Mutations in an antibody Fv modelled against KhpA

The target is KhpA, an RNA-binding protein from Bacillota. The modelled site spans helices, a strand and neighbouring loops, and it mixes hydrophobic, basic and acidic side chains.

Target sequence: MKEMIEVIAKALVTNPDAVTVTETVTERETVLTLHVDPADMGKVIGKQGRIAKAIRTVLKAKAIRDDVRVSLDIE

Starting antibody Fv: VH: QVQLVQSGAEMKKPGASVKVSCKASGYTFTSYNIHWVRQAPGQGLEWMGWIIKGSGYTNYAQKFQDWVTMTRDTSINTAYMELRLRSDDTAVYYCARNGRPITEVRLDDWGQGTLVTVSS VL: DIQMTQSPSFLSASVGDRVTITCRASQGIDDDLAWYQQKPGKAPKLLIYAADELQRGVPSRFGGSGSGTEFTLTISSLQPEDFATYYCQQSDQFPVTFGPGTKVEIK

The predicted pose of the binder on its target:
Amino acid sequence: MKEMIEVIAKALVTNPDAVTVTETVTERETVLTLHVDPADMGKVIGKQGRIAKAIRTVLKAKAIRDDVRVSLDIE
Amino acid sequence: QVQLVQSGAEMKKPGASVKVSCKASGYTFTSYNIHWVRQAPGQGLEWMGWIIKGSGYTNYAQKFQDWVTMTRDTSINTAYMELRLRSDDTAVYYCARNGRPITEVRLDDWGQGTLVTVSS
Amino acid sequence: DIQMTQSPSFLSASVGDRVTITCRASQGIDDDLAWYQQKPGKAPKLLIYAADELQRGVPSRFGGSGSGTEFTLTISSLQPEDFATYYCQQSDQFPVTFGPGTKVEIK
């Protein structure tokens, strides 16, 4: 899951070397936190949040197949 | 205990600006996003925009684009919302926190609200 | 923008009643729905998130259900302190949008 998010984010940004994804497991869900260069934040959020929503949709589809609960955070 | 304490009520004319402060305590300020929501008298809730915890990136609802600026000062745990006022901007303005993913908004703690009255 | 509607806009109920409030989204929002309670002169208070998850510290008489476009908030046994206006909120897509509210009054 986190590798998939990394590949997608690196394709969207101008500074792919700053892209990392961290995983935090809580009692309710797994949180995947995407870190990007602040200058690239608009590229991963997108107009009206549409890029961030698309990333989340792909993540949730993978989570269903793997039978886990996940959420996406972006910093 | 989490608290968001907002600045006091303001009385303004159309064309003036207002800057509402929101001072946070009882939690790690930079771990939670801050949203701004307003409520006109007798009306429902209207989301204005937010500022991201890490980067300070802002996103505004389209109708407030070019009218609002959201900022923060992490050295004093304070968020700000500045709005260039029009005659229909009378409302209570709330700050609220959310540290969850940006595509899932759960505003779990709110400031007390700041009444901004715009009169000609 | 995703438009949210609520029904009823107003209801009058007695202490002990089971109350159900519905919320409808103009397009599918998965489970990205929250419910808030607002008493006069106070800030809203989060009750339910992710359509059916009870916020910490909220009484168990509150429950949420639904997915997609149709959602409900249920109060299993109405108490005097539950007299308030209730708002649903979607966050599937920016801008975040709220329903128009449902005012619950004591009969």

All structures are predicted, and each outcome comes from comparing computed interfaces, not from measurement. Residues are numbered sequentially along each chain, without a standard antibody scheme.

At the start, CDR-H2 lies against target Pro38, Met41, Gly42 and Ile45, and CDR-H3 meets the target strand from Ser71 to Ile74. Acidic light-chain residues pair with target Lys53, Arg56, Lys60 and Arg69.

The first candidate, heavy-chain I52K/I102L, ranks worse than the starting design. Lys52 keeps the isoleucine's contact with target Met41, forms a salt bridge with target Asp73, and both touches target Ile74 and hydrogen-bonds to its backbone. Leu102 reaches target Ile45 as well as Ile74. These added contacts do not explain the decline, and neither mutation is kept.

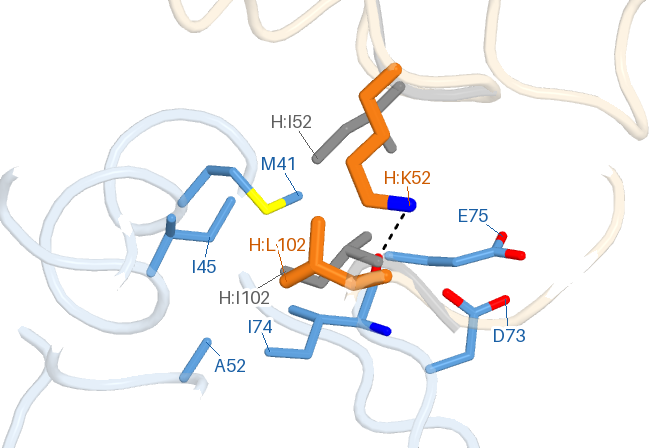
Heavy-chain I52K/I102L near target Met41, Ile45, Asp73 and Ile74, with old side chains gray, new ones orange and target residues blue. Each close-up shows one of several predicted models, with close polar atoms joined by dashes; a bond that most other predictions lack is treated as absent in the text.

Heavy-chain P101N with light-chain D92Y leaves predicted affinity about the same. Asn101 replaces the proline's packing against target Ser71 and Asp73 with a hydrogen bond to Ser71. Tyr92 gives up a salt bridge to target Lys53, which gains a hydrogen bond to the backbone of light-chain Ser91. The changes may offset one another, and the starting design stays.

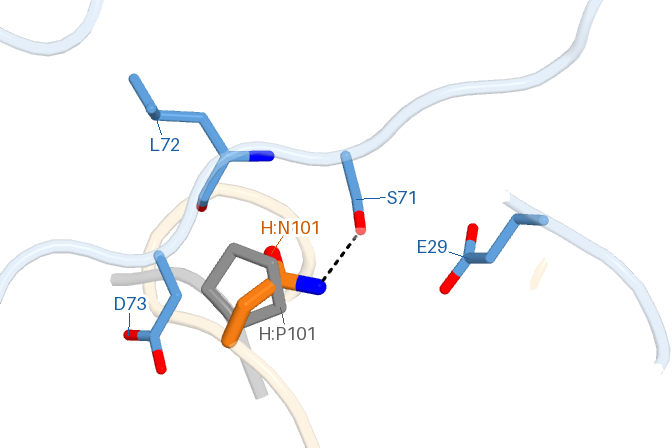
Heavy-chain P101N beside target Ser71, Leu72 and Asp73.

With heavy-chain I52N and light-chain F94Y, predicted affinity rises. Asn52 still rests on target Met41. Where Phe94 only packed against target Gln48, Tyr94 also covers Gly49 and hydrogen-bonds to Gln48 through its backbone, which suggests a closer fit of CDR-L3 to this loop. Light-chain Asp32 gains a salt bridge to target Lys53, while heavy-chain Lys53 loses target Asp73 and Glu75. Neither mutation can be credited alone, and both enter the best design so far.

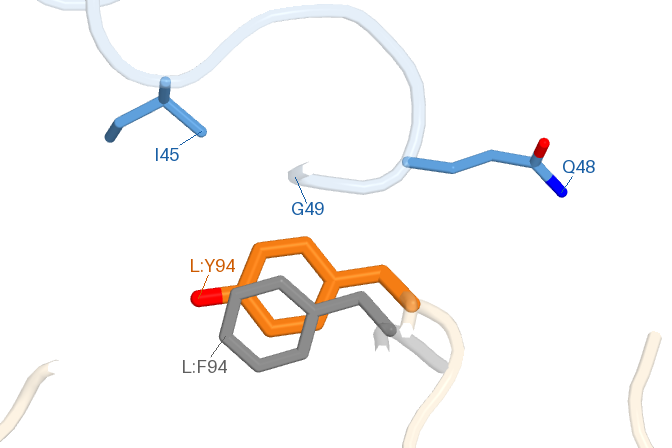
Light-chain F94Y with target Ile45, Gln48 and Gly49.

Heavy-chain N52K/I102L ranks worse than this new design and is dropped. Lys52 adds a salt bridge to target Glu75 and a hydrogen bond to the backbone of target Ile74. Position 102 moves from target Asp73 to Ile45 and Ile74, and heavy-chain Ser55 loses target Pro38. This pair has now lost ground in two backgrounds, possibly because partly burying a lysine costs more than its new bonds return.

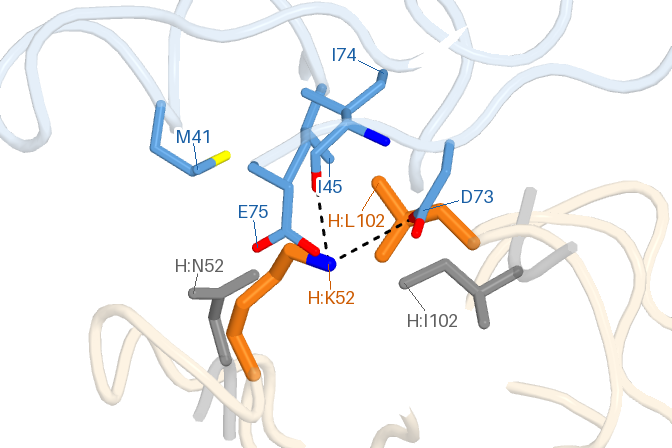
Heavy-chain N52K/I102L among target Met41, Ile45, Ile74 and Glu75.

For heavy-chain P101Y/D108L, predicted affinity falls. Tyr101 keeps the contact with target Ser71 and adds a hydrogen bond to target Glu29, while position 108 has no stable contact before or after. The cost may lie elsewhere, since light-chain Glu53 loses its salt bridge to target Arg69 and light-chain Tyr94 loses a hydrogen bond to target Gln48. The candidate is set aside.

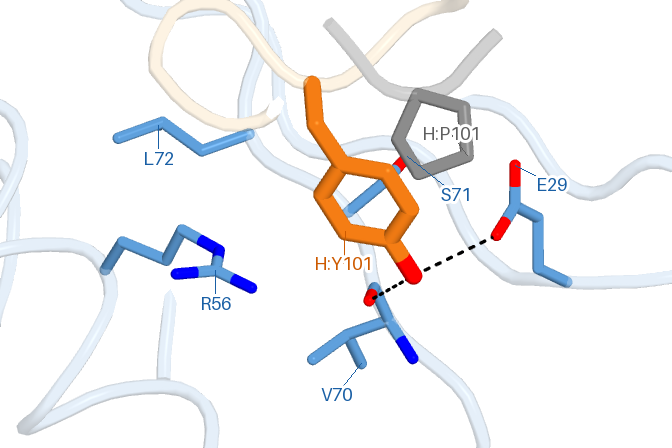
Heavy-chain P101Y near target Glu29 and Ser71, with the old binder laid onto the new pose.

Combining heavy-chain Y57V with light-chain D30Y/Q93L/Y94Q gives a candidate that ranks far worse. Tyr57 spanned target Met41, Gly42 and Ile45, but the smaller valine reaches only Met41. Gln94 merely grazes the target loop that Tyr94 held. Position 30 trades a salt bridge with target Lys53 for packing on Lys60, and position 93 stays peripheral. Removing two aromatic rings that lie over target glycines is a plausible cause, though neither loss is isolated. Nothing is kept.

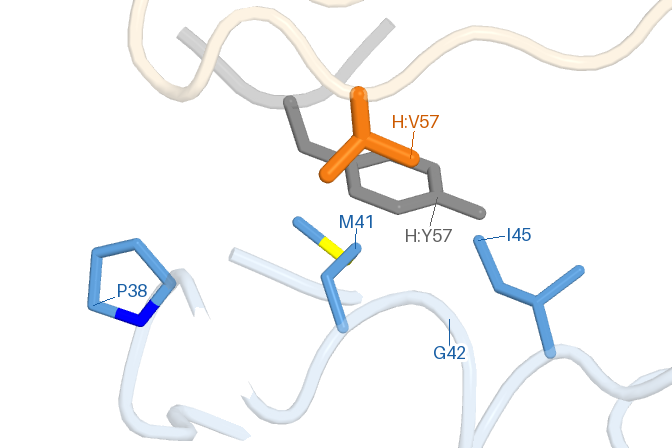
Heavy-chain Y57V facing target Pro38, Met41, Gly42 and Ile45.

Heavy-chain N52L with light-chain Y94F ranks level with the best design so far and is not adopted. Leu52 touches target Glu75 as well as Met41. Phe94 still covers target Gln48 and Gly49, but without the backbone hydrogen bonds. The pose shifts, so that the heavy chain gains salt bridges to target Asp73 and Glu29 as the light chain loses bridges to target Lys53 and Lys60. The ring at position 94 may therefore matter more than its hydroxyl.

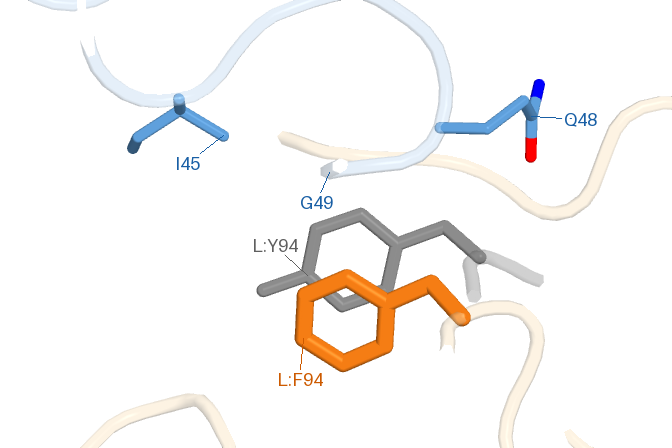
Light-chain Y94F beside target Ile45, Gln48 and Gly49.

Light-chain I29N/Y49I makes predicted affinity fall sharply, and it is discarded. Ile49 cannot form the tyrosine's hydrogen bond to target Arg28, and Asn29 loses a faint contact with target Lys53. Heavy-chain Glu104 replaces light-chain Asp31 as a partner of target Lys60. These changes seem small for so large a drop. Position 29 usually anchors CDR-L1 in the hydrophobic core, so a polar residue may also unsettle that loop.

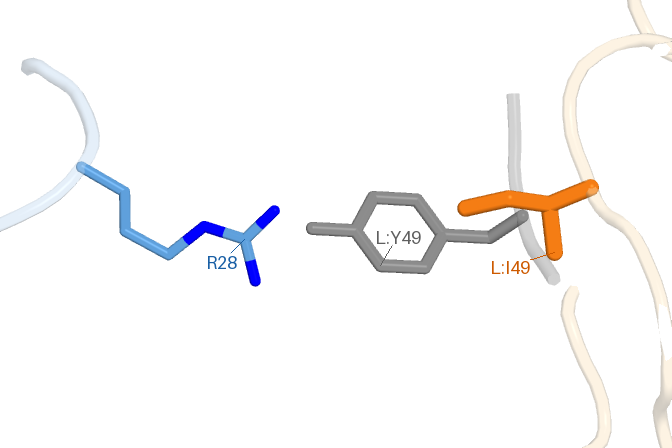
Light-chain Y49I and target Arg28.

Heavy-chain I102Y with light-chain Y94H ranks worse. Tyr102 leaves target Asp73 for the hydrophobic patch of Ile45, Ala52 and Ile74. The smaller His94 retains packing on target Gln48 but loses Gly49 and the hydrogen bonds, and light-chain Asp30 and Asp32 both release target Lys53. The light-chain losses may outweigh the added packing, and the best design so far stands.

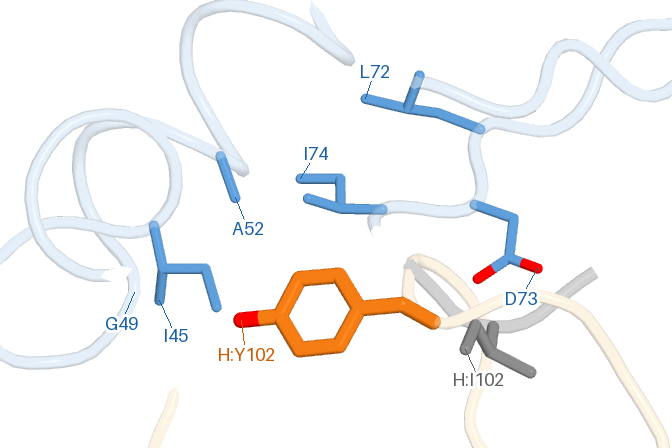
Heavy-chain I102Y near target Ile45, Ala52 and Ile74.

Heavy-chain P101R together with light-chain I29S ranks far worse and is not retained. Arg101 keeps the packing on target Ser71, adds a hydrogen bond to it and pairs with target Glu29. Ser29 loses the light touch on target Lys53, and light-chain Tyr94 loses its hydrogen bonds to target Gln48. Both polar replacements of light-chain Ile29 accompany large drops, which fits a structural role, although neither is tested alone.

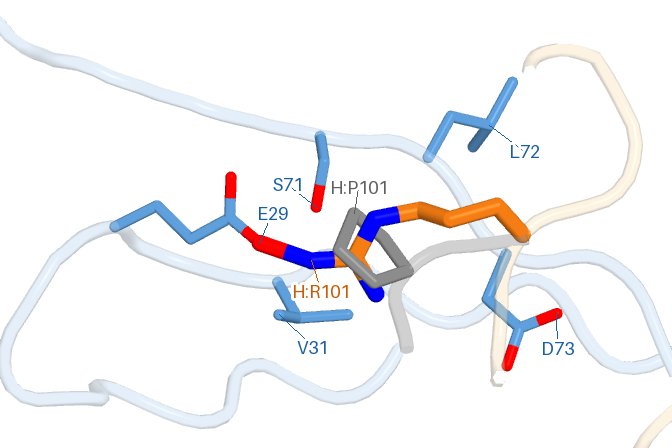
Heavy-chain P101R with target Glu29, Val31 and Ser71.

Heavy-chain P101N/T103I ranks better and becomes the best design so far. Asn101 only brushes the target strand where proline packed on Ser71. Ile103 gives up the threonine's hydrogen bonds to target Arg56 and Leu72 and lies against Ala52 and Arg56. Heavy-chain Arg100 and Arg106 gain salt bridges to target Asp73 and Glu29 respectively, while the light chain loses some bonds to target Lys53 and Gln48. The local contacts do not explain the gain, which may come from CDR-H3 resettling.

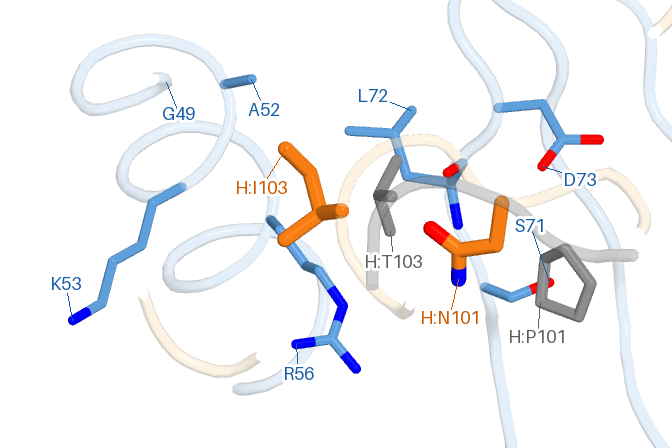
Heavy-chain P101N/T103I near target Ala52, Arg56, Ser71 and Leu72.

With heavy-chain N59T/I103T and light-chain D92Y/Q93D, predicted affinity rises. The salt bridge to target Lys53 passes from position 92 to Asp93, where glutamine had no stable contact, and Tyr92 packs along that lysine. This arrangement plausibly suits both the charged tip and the hydrocarbon stem of the lysine, whereas the earlier D92Y had no acid at 93. Thr59 firms up a marginal contact with target Gln48, which also bonds to the backbone of heavy-chain Tyr60. The restored Thr103 keeps target Ala52 but not Arg56. All four mutations are carried forward.

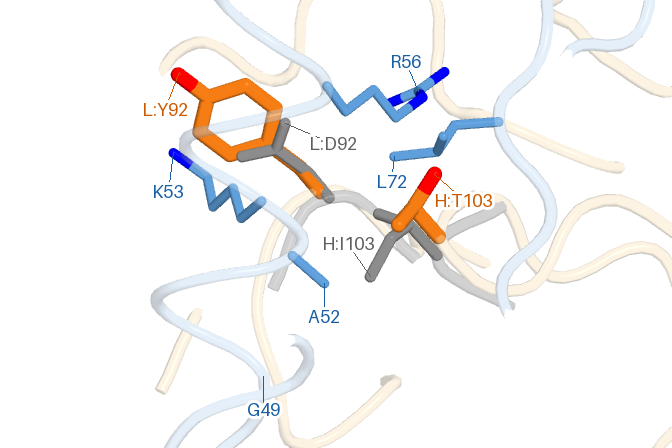
Heavy-chain I103T and light-chain D92Y around target Ala52, Lys53 and Arg56.

The candidate with heavy-chain K53N/N101P ranks better, and both mutations are kept. Asn53 loses the lysine's contacts with target Asp73 and Glu75, and heavy-chain Asn52 lets go of target Met41 and Ile74. Pro101 packs against target Asp73, where asparagine only skimmed the strand. Heavy-chain Ile102 switches its backbone hydrogen bond from target Leu72 to Asp73, and heavy-chain Thr103 now bonds to the backbone of target Leu72. The rigid proline may seat CDR-H3 better in this background, though its effect is not isolated.

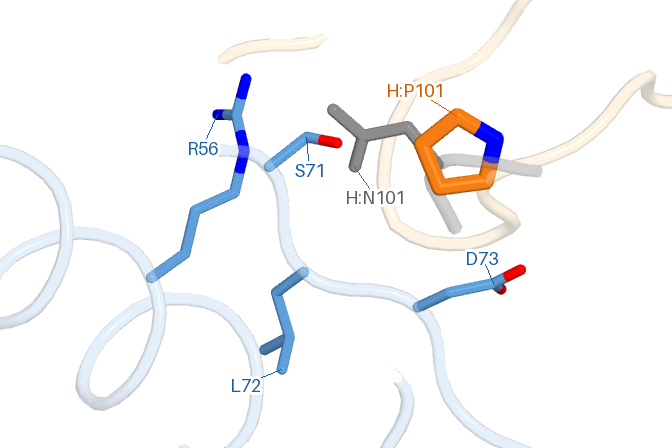
Heavy-chain N101P beside target Ser71, Leu72 and Asp73.

Heavy-chain Y57F/R100Y with light-chain D31Y/Y94R ranks far worse and is rejected. No reliable pose is predicted, so the new contacts are unknown. Previously, Arg100 paired with target Asp73 and Glu75, Asp31 paired with target Lys60 and Arg69, and the tyrosines covered the target's Met41 helix and Gln48 loop. Removing complementary charges from both chains probably contributes, and the conservative Y57F cannot be judged separately.

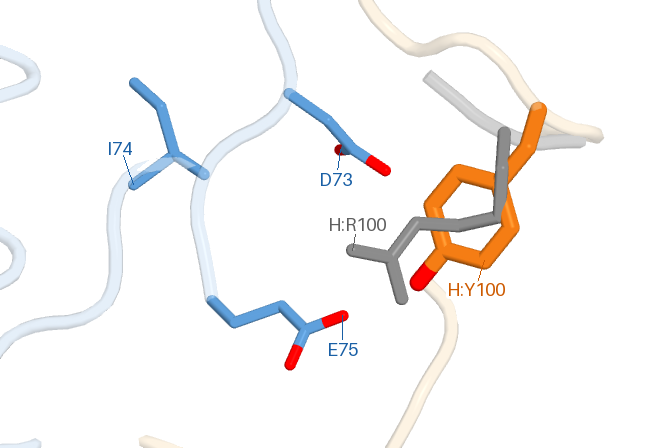
Heavy-chain R100Y near target Asp73, Ile74 and Glu75, with the candidate laid onto the earlier design's pose.

For heavy-chain R100I/I102L with light-chain Y92D/D93Q, predicted affinity falls steeply. Ile100 touches target Val31 in place of the salt bridges to Asp73 and Glu75. Leu102 keeps target Ile74 but loses the hydrogen bond to Asp73, and heavy-chain Thr103 leaves target Leu72. Asp92 pairs with target Lys53, but the tyrosine's packing is gone and Gln93 makes no lasting contact. A looser hold on both strand and lysine is the likely cause, and the mutations are dropped.

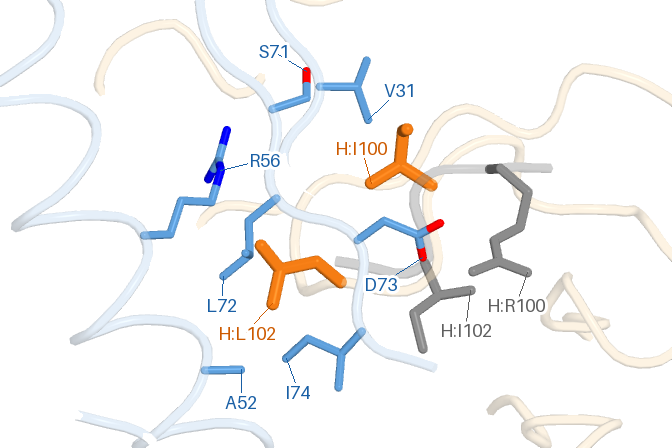
Heavy-chain R100I/I102L with target Val31, Leu72, Asp73 and Ile74.

Light-chain Y49D/Y94Q ranks far worse, so the best design so far is unchanged. Despite its charge, Asp49 does not engage target Arg28, which the tyrosine lightly touched. Gln94 keeps target Gln48 but loses Gly49. Backbone hydrogen bonds from heavy-chain Tyr60 to target Gln48 and from light-chain Tyr92 to target Lys53 also disappear, suggesting that one or both replaced rings support contacts beyond their own.

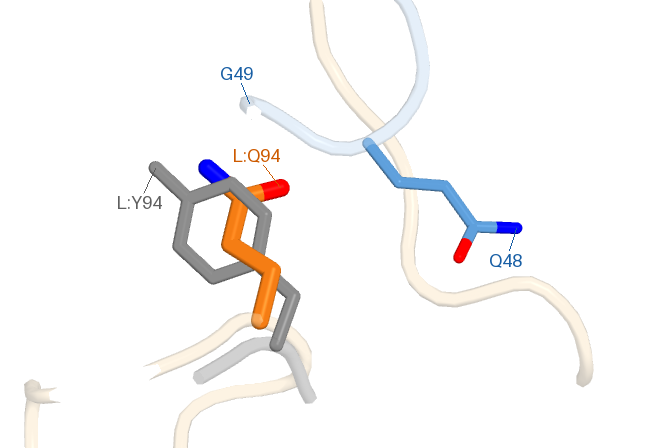
Light-chain Y94Q facing target Gln48 and Gly49.

Heavy-chain P101N with light-chain D93W brings a large fall in predicted affinity and is not kept. Trp93 still lies against target Lys53 but cannot pair with its charge. Asn101 packs on target Leu72 and bonds through its backbone to Asp73, while heavy-chain Ile102 and Thr103 lose their hydrogen bonds to that strand and gain helix contacts. Because Asn101 was tolerated earlier, the lost salt bridge is the stronger suspect, although both mutations may contribute.

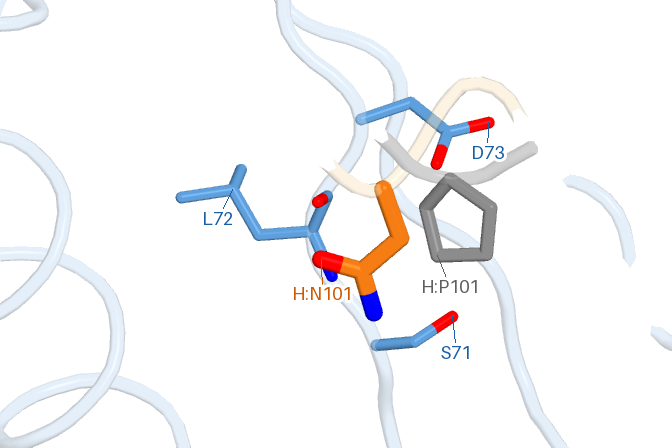
Heavy-chain P101N along target Ser71, Leu72 and Asp73.

Light-chain Y49E/Y94N ranks far worse and is set aside. The candidate cannot be placed on the target with confidence, so no new contacts explain the result. It removes the tyrosines that met target Arg28, Gln48 and Gly49, and as with Y49D/Y94Q, smaller polar side chains appear unable to replace this pair.

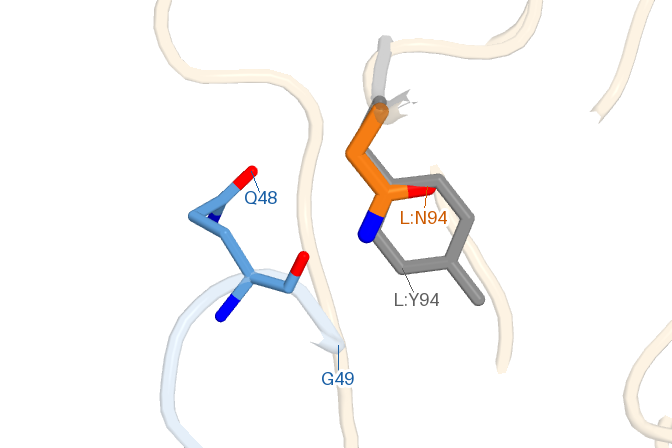
Light-chain Y94N near target Gln48 and Gly49, with the candidate laid onto the earlier design's pose.

The best design overall is the one produced by heavy-chain K53N/N101P. It ranks far better than the start, and its interface is predicted with confidence. Because heavy-chain positions 101 and 103 return to their original residues, its net mutations are heavy-chain I52N/K53N/N59T and light-chain D92Y/Q93D/F94Y.

Final sequence: VH: QVQLVQSGAEMKKPGASVKVSCKASGYTFTSYNIHWVRQAPGQGLEWMGWINNGSGYTTYAQKFQDWVTMTRDTSINTAYMELRLRSDDTAVYYCARNGRPITEVRLDDWGQGTLVTVSS VL: DIQMTQSPSFLSASVGDRVTITCRASQGIDDDLAWYQQKPGKAPKLLIYAADELQRGVPSRFGGSGSGTEFTLTISSLQPEDFATYYCQQSYDYPVTFGPGTKVEIK

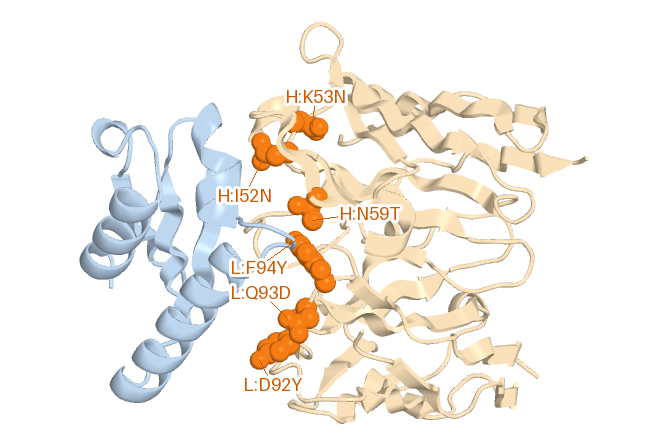
The final complex, with the target pale blue, the binder pale orange and side chains that differ from the start as orange spheres.

The predictions favor a binder that matches both charged regions of the site. Heavy-chain Arg100 meets target Asp73 and Glu75, while light-chain Asp31, Asp32 and Glu53 together meet target Arg28, Arg56, Lys60 and Arg69. Target Lys53 is best served by a tyrosine at light-chain 92 with an acid at 93. Aromatic rings are favored at heavy-chain 57, over target Met41, Gly42 and Ile45, and at light-chain 94, over target Gln48 and Gly49. Heavy-chain Pro101, Ile102 and Thr103 supply packing and hydrogen bonds along the target strand from Leu72 to Ile74.

Since every candidate combines mutations, the preferences at single positions remain inferences. The predictions argue against removing the charge at heavy-chain 100 or light-chain 93, placing small polar residues at light-chain 29 or 94, and replacing light-chain Tyr49. They also disfavor bulky residues at heavy-chain 101 and the pairing of heavy-chain Lys52 with Leu102, even though these add contacts in the models.